The surface that this nanobody covers on the baseplate assembly protein of Thauera is made of strands, bordering loops and a little helix. It offers hydrophobic side chains, open backbone at several glycines, and a few charges.

The target sequence is: MSERYYGKYRGMVLNNIDPMQQGRLQVQVPDVAGLAPASWAMPCVPIAGLQNGMVALPVIGSGVWIEFEQGNPEFPIWVGCFWGSAAEIPALALATPPGLPAITFQTPLQNGLTISDLPGPTGGIMLKSATGATLIVNDTGIYIQNGKGASITLLGPSVTINNGALMVT

The starting nanobody is: EVQLVESGGGQVETGGSLRLSCQASGSLSNFKIMAWFRQRPGKEREFVATIRNRDGEKTYGSSVKGRFTISRDNAKSTVYLQMNSLKPEDTAVYYCYALSRRGFSWGQGTQVTVSS

The predicted pose of the binder on its target:
């Protein structure tokens, strides 16, 4: 082990289907000569343990940050991701005005979750499906709609179904 | 922002050949890796081939190794994928990809259809 590689290196995800099912990624690391393409990078996740933790695998072609255990290029670790351009930022995140705090999780087909400090009936905590169904919880109420005309809205003491077809106070 | 434009897709019979091109809007020296990916009908996007800018090192997916060749022409800012001995399983949209120091970019894709 004559050469050590410290710090973060850019990588590209070649394969995310780990045969050992341990969250490993097969990566290309262009700044490290001789790194075998068959090498699988071990995950560094915020929390892991027996039957608990966070599982979020980058998709193929994602940009990933790679480190090496004690600088040894035979033992890569993927430690995070980066977007390629503004066009790749989740659309759900861009719906929140700049400067307002928000946390967004979104998959490629745009199923997602946003926790936002945007006030009002469209702000707050939102679950959204790719087909437009939503559940919104915020400072004005709770809003459930399936994107096909059915809804449940909780405002103050009232529950309204389908825009007033049934109201319970 | 770097633009990547693929061309050369089309229909071809089993056993045939096609050459895909990917023209970059800037110098290829700006990239660390150029690559081809593909998305077969009903499948997730998969890796096909890479070429590393620093030393020209090439890597291939197992399903295409020996049949496909990646290459580049720095003067034309173009990366190529030579596809030989094509099979119906190679039918897919083929995407060009470039990784740089500032991020990465995808092309819009070009359709390749291999008939039996």
């Amino acid at each position: 082990m004559s050469e050590r590689y410290y710090g973060k290196y850019r990588g590209m995800v070649l394969n995310n289907i780990d045969p050992m099912q341990q969250g490993r990624l097969q990566v290309q690391v262009p700044d490290v000569a001789g790194l075998a393409p068959a090498s699988w990078a071990m995950p560094c996740v915020p929390i892991a343990g027996l039957q608990n933790g966070m599982v979020a695998l980058p998709v193929i072609g994602s940009g990933v940050w790679i480190e090496f255990e004690q600088g040894n290029p035979e033992f890569p670790i993927w430690v995070g991701c980066f977007w390629g351009s503004a066009a790749e930022i989740p659309a759900l995140a861009l719906a929140t005005p700049p400067g307002l705090p928000a946390i967004t999780f979104q998959t490629p087909l745009q199923n997602g979750l946003t926790i936002s400090d945007l006030p009002g009936p469209t702000g707050g905590i939102m679950l959204k499906s790719a087909t437009g169904a939503t559940l919104i919880v915020n400072d004005t109420g709770i809003y459930i709609q399936n994107g096909k005309g059915a809804s449940i809205t909780l405002l103050g003491p009232s529950v309204t179904i389908n825009n007033g077809a049934l109201m319970v106070t | 922002e770097v633009q990547l434009v693929e061309s050369g897709g089309g229909q071809v019979e089993t056993g045939g050949s096609l050459r895909l091109s990917c023209q970059a809007s800037g110098s290829l020296s700006n990239f660390k890796i150029m690559a081809w990916f593909r998305q077969r009908p009903g499948k997730e996007r998969e890796f096909v081939a890479t070429i590393r800018n620093r030393d020209g090192e090439k890597t291939y997916g197992s399903s295409v190794k020996g049949r496909f060749t990646i290459s580049r022409d720095n003067a034309k800012s173009t990366v190529y994928l030579q596809m030989n001995s094509l099979k119906p399983e190679d039918t897919a949209v083929y995407y060009c990809y470039a990784l740089s120091r500032r991020g990465f970019s995808w092309g819009q894709g070009t359709q390749v259809t291999v008939s039996s």

Numbering runs sequentially along each chain, without an antibody scheme. All structures and outcomes are computed predictions, untested by experiment. Each variant is made from and compared with the current lead, initially the starting nanobody, and its replacements are carried forward only where stated.

The first variant is R101L/F104G, in CDR3. Binder Arg101 hydrogen-bonds through its backbone to target Arg10, while Phe104 covers a target patch of Ser62, Gly63, Phe82, Trp83, Gly84 and Glu88. After these replacements, predicted affinity is far lower. No reliable pose emerges; losing the ring is a plausible cause, though the two changes are confounded.

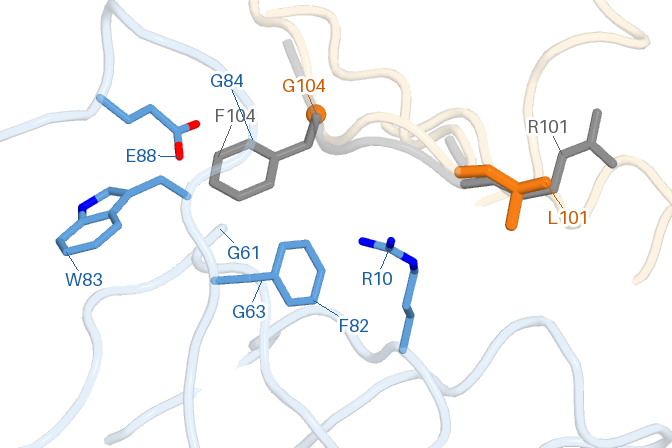
R101L/F104G near target Arg10, Phe82 and Trp83, with old side chains gray, new ones orange and target residues blue. Dashes in these pictures mark polar contacts in a single prediction; the discussion ignores those that don't recur across predictions.

In T59V/L99H, the CDR2 threonine being replaced rests on target Pro37, and the CDR3 leucine on Pro30 and Phe82. The pair renders the modelled binder far less sticky. Its placement becomes uncertain, perhaps because polar histidine suits those hydrophobic neighbors poorly.

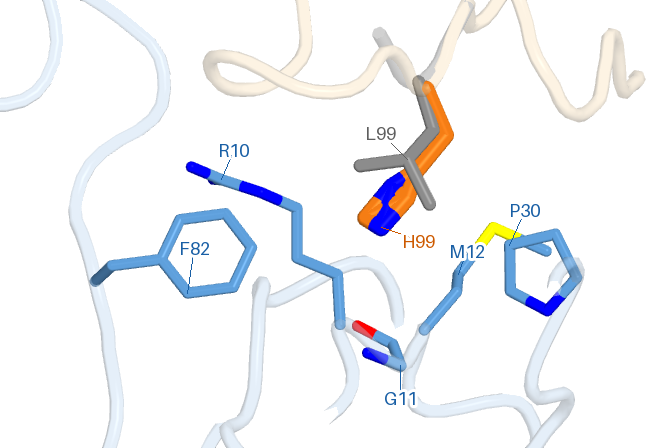
L99H beside target Met12, Pro30 and Phe82.

A35Y/F104Y enlarges a CDR1 alanine lying against target Met12 and adds a hydroxyl to the ring on the target's Phe82 patch. Owing to these replacements, the predicted complex weakens greatly. No dependable contacts remain to inspect, but alanine to tyrosine is much the larger change and may crowd the interface.

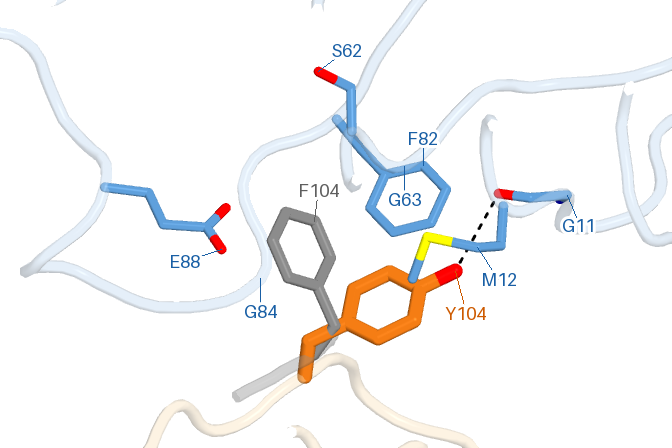
F104Y among target Gly63, Phe82 and Glu88.

G103Y replaces a CDR3 glycine that grazes target Arg10, Phe82 and Gly84. With this modification, computed affinity falls sharply. The binder finds no convincing position, suggesting that the loop needs glycine's flexibility or lacks room for a ring.

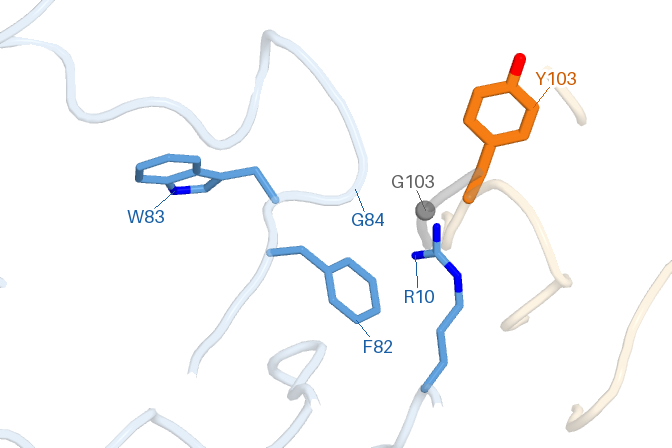
G103Y near target Arg10, Phe82 and Gly84.

T50M/F104E alters a CDR2 threonine in faint contact with target Met12, Leu14 and Gln28, along with the ring on the Phe82 patch. Afterward, expected affinity is much lower. The pose is unresolved, but a carboxylate near target Phe82 and Glu88 could suffer both burial and charge repulsion.

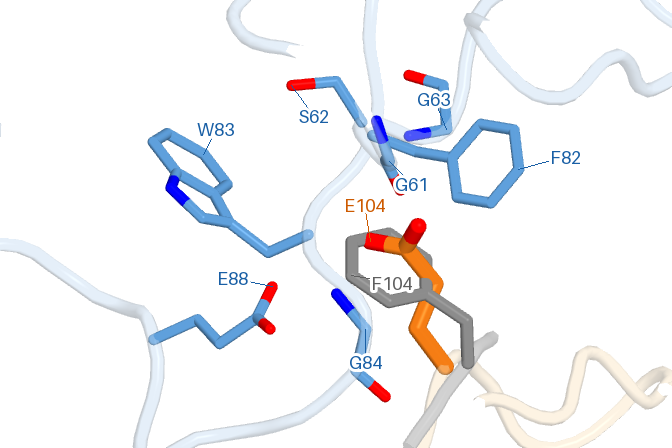
F104E, laid onto the earlier design's pose, near target Phe82, Trp83 and Glu88.

R101S shortens the residue whose backbone bonds to target Arg10. It leaves the modelled binder about as sticky as before. Serine keeps that bond, so the arginine side chain appears dispensable.

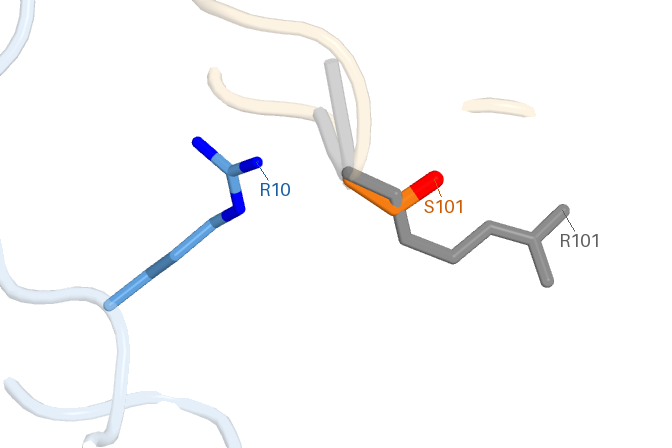
R101S beside target Arg10.

Y97I/R102S changes two CDR3 residues: the tyrosine contacts target Met12 and Gly61 and bonds to the latter's backbone, while the arginine brushes Arg10. The predicted complex weakens severely as a result. No trustworthy pose is found, possibly because isoleucine has neither tyrosine's reach nor its hydroxyl.

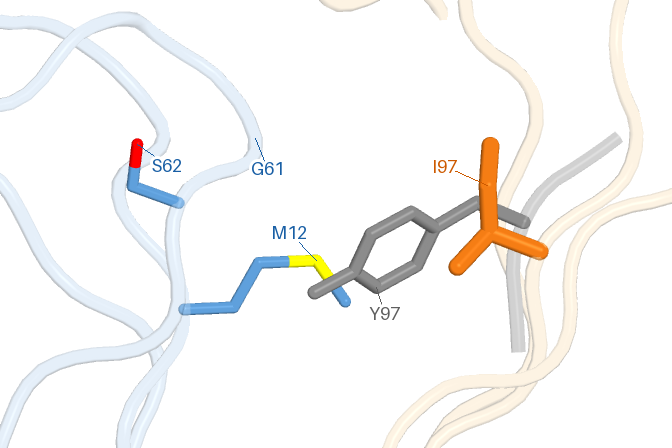
Y97I near target Met12, Gly61 and Ser62.

I33T modifies CDR1 where isoleucine leans on target Gln28 and Pro30. Computed affinity holds roughly steady. Threonine contacts target Met12 and Pro30 and hydrogen-bonds to Gln28, which may compensate for its smaller hydrophobic surface.

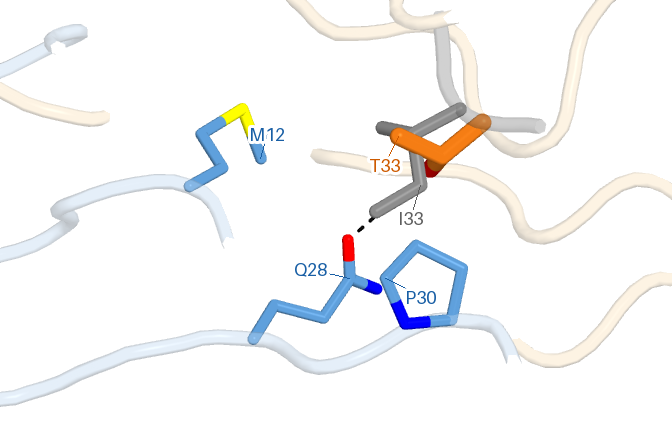
I33T with target Met12, Gln28 and Pro30.

F104L puts a branched side chain in place of the ring spanning the target's Phe82 patch. After the replacement, predicted affinity is about the same. Leucine touches only target Gly84 and Glu88, but a backbone-to-backbone bond with Gly84 may offset the reduced coverage.

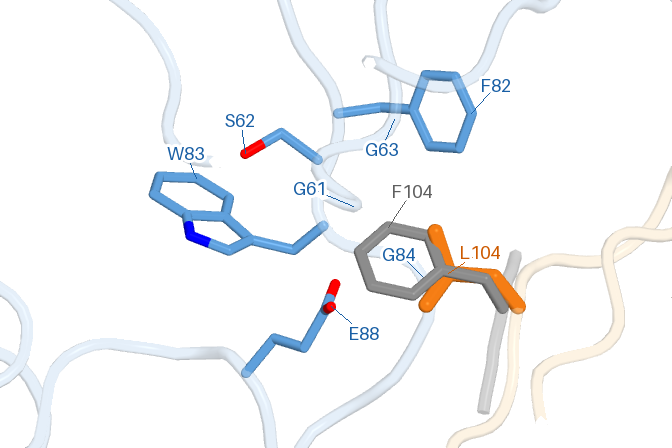
F104L near target Phe82, Gly84 and Glu88.

R54Y/S100A removes a CDR2 arginine bonded to the backbone of target Asp31 and a CDR3 serine that skims Arg10. Together they make the modelled binder much less sticky. With no secure pose, the contacts cannot explain the loss or assign it to either replacement.

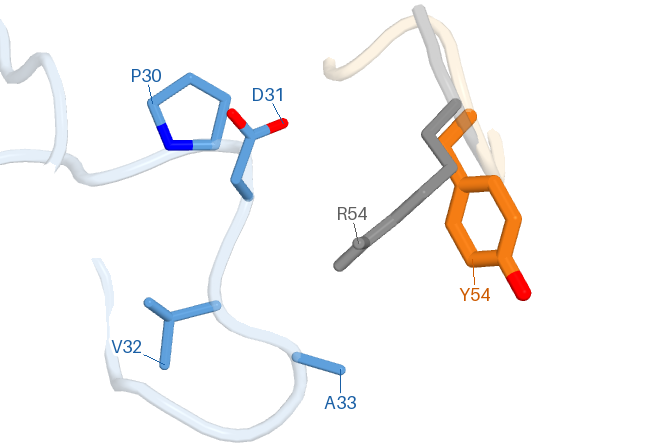
R54Y beside target Pro30, Asp31 and Ala33.

L99M exchanges the leucine against target Pro30 and Phe82 for a longer, unbranched side chain. Owing to this replacement, the predicted complex strengthens, and the variant becomes the current lead. Binder Met99 settles against target Met12 instead, probably because its flexibility allows a closer hydrophobic fit.

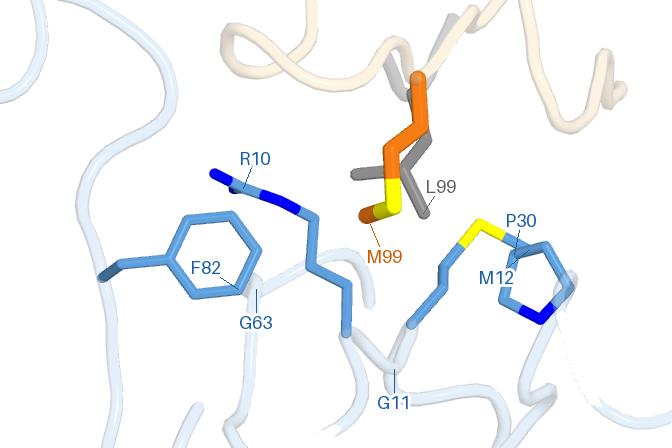
L99M among target Met12, Pro30 and Phe82.

F104M brings methionine to the target's Phe82 patch, where the current lead's phenylalanine also shares a backbone bond with Gly84. Computed affinity falls. Methionine keeps that bond but loses target Trp83 and Glu88. Since leucine retains Glu88 and is tolerated, that lost contact or methionine's greater mobility may matter.

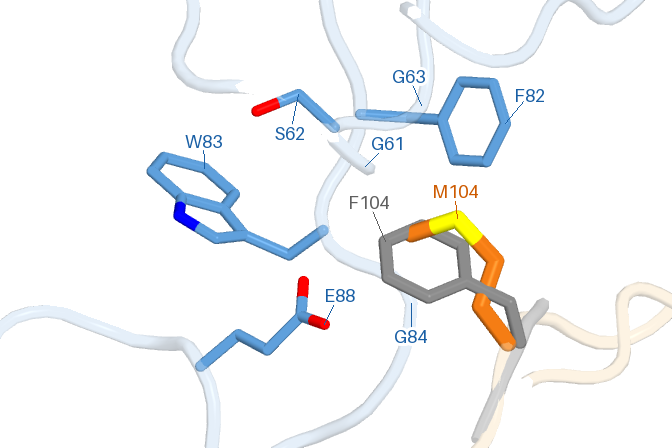
F104M near target Phe82, Trp83, Gly84 and Glu88.

T50L/T59P replaces two threonines that both hydrogen-bond to target Gln28 in the current lead, the second also resting on Pro37. Expected affinity is essentially unchanged. Leucine now lies against target Gln28 and proline against Pro37, while binder Arg52 takes up bonding to Gln28. These gains may balance the loss of binder Ala35's contact with target Met12 and of binder Tyr97's bond to Gly61.

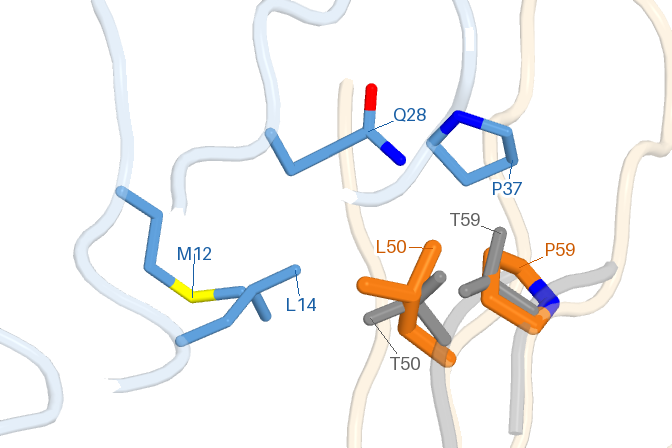
T50L/T59P with target Leu14, Gln28 and Pro37.

R54K/F104Y changes the arginine bonded to target Asp31's backbone and the ring on the Phe82 patch. The pair renders the modelled binder stickier, and both replacements join L99M in the current lead. Binder Tyr104 keeps the whole patch and adds hydrogen bonds to target Glu88 and the Gly63 backbone. Binder Lys54 has no lasting contact, and Arg52 shifts its bond from the backbone of target Val32 to that of Pro30. The new hydroxyl offers a plausible explanation, although no variant isolates it. Its acceptance here also points to A35Y as the earlier liability.

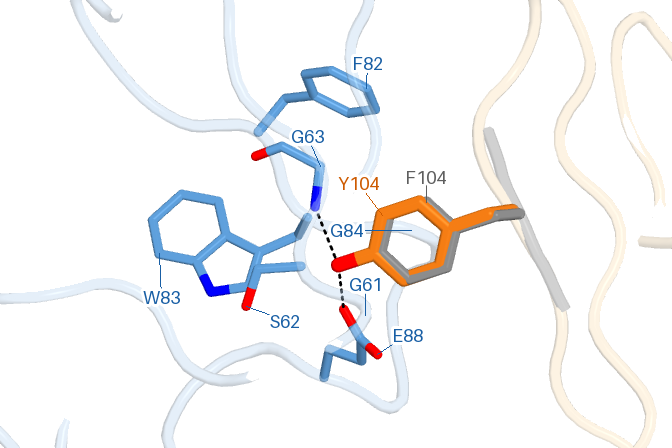
F104Y with target Gly63, Phe82, Gly84 and Glu88.

M99S/Y104N puts small polar residues in place of the methionine on target Met12 and the tyrosine on the Phe82 patch. The predicted complex weakens greatly. Serine makes no stable contact, and asparagine holds only target Gly84. A new salt bridge from binder Arg101 to target Asp31 apparently cannot repay the lost hydrophobic contact and hydrogen bonds.

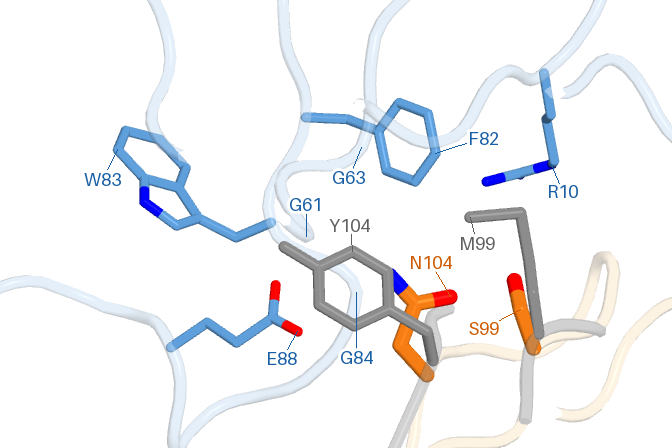
M99S/Y104N near target Phe82, Gly84 and Glu88.

K54Y modifies a lysine with no persistent partner on the target. Computed affinity drops. Tyrosine only grazes target Ala33, and the contacts give no clear reason, though losing a positive charge near target Asp31 may contribute.

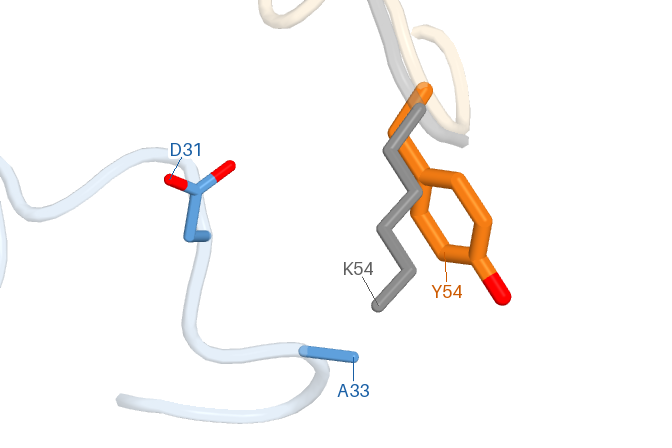
K54Y beside target Asp31 and Ala33.

S100Y enlarges the serine that skims target Arg10. After this replacement, predicted affinity is much the same. The ring scarcely reaches target Gly84 and probably remains largely exposed. Binder Met99 gains contact with target Pro30, while binder Tyr97 loses its hold on Gly61.

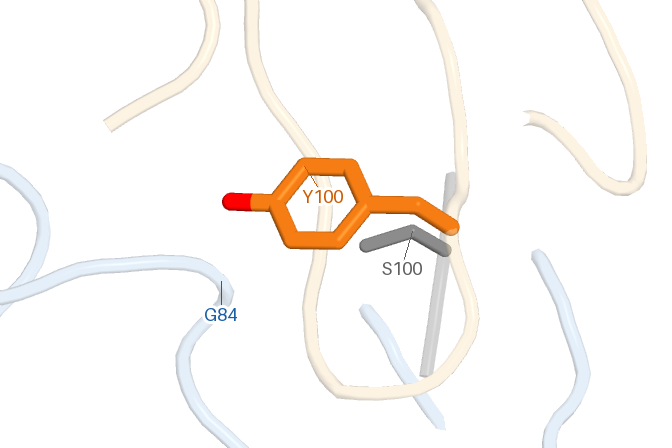
S100Y near target Gly84.

I33L/M34V changes adjacent CDR1 residues, an isoleucine against target Gln28 and Pro30 and a methionine with no consistent target contact. The pair makes the modelled binder stickier and is carried forward. Leucine keeps both partners and adds target Met12, while valine stays out of the interface. Binder Lys54 now bonds to target Asp31's backbone, and binder Arg52 takes over from Thr50 in bonding to target Gln28. A subtle reseating of the loops is plausible, but neither replacement can be credited alone.

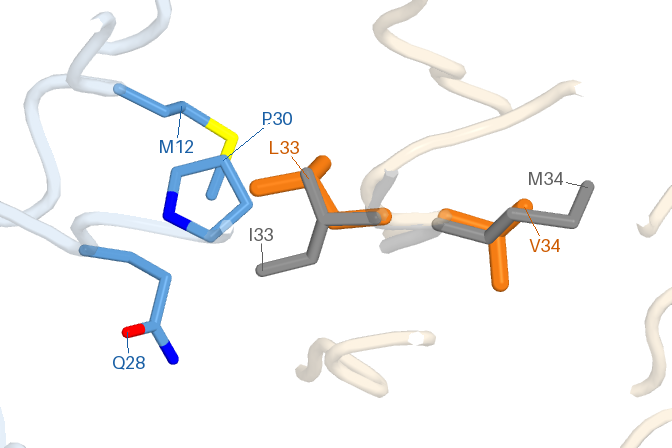
I33L/M34V with target Met12, Gln28 and Pro30.

The best design overall carries I33L/M34V/R54K/L99M/F104Y. Its interface is modelled with confidence, and it is predicted to bind far better than the starting nanobody.

Its sequence is: EVQLVESGGGQVETGGSLRLSCQASGSLSNFKLVAWFRQRPGKEREFVATIRNKDGEKTYGSSVKGRFTISRDNAKSTVYLQMNSLKPEDTAVYYCYAMSRRGYSWGQGTQVTVSS

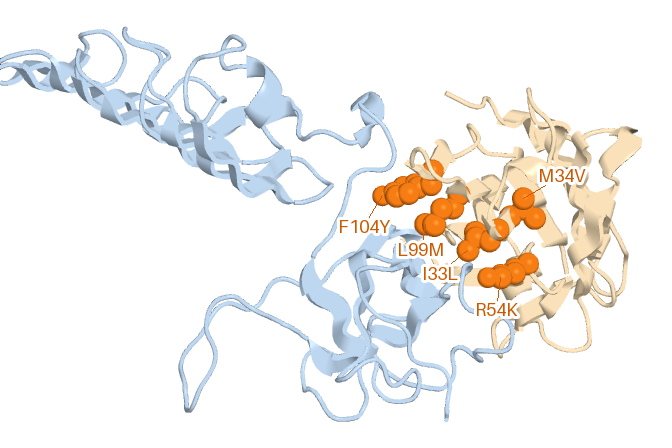
The whole final complex, with the target pale blue, the binder pale orange and side chains that differ from the start as orange spheres.

The predictions favor a binder that surrounds target Met12 with fitted, mostly hydrophobic side chains: Leu33, a small Ala35, framework Phe37, Tyr97 and a flexible Met99. On the target's Phe82 patch they favor tyrosine at binder position 104, combining broad ring contact with hydrogen bonds to Gly63 and Glu88. Around target Gln28 and Asp31, the favored design presents basic, hydrogen-bonding residues at binder positions 32, 52 and 54. The side chains at binder positions 100 and 101 appear to matter little.

The predictions argue against tyrosine at binder positions 54 and 103 and methionine at 104. Less certainly, because the evidence comes from paired replacements, they also disfavor bulk at 35, loss of the tyrosine at 97, polar residues at 99, and glycine, asparagine or glutamate at 104.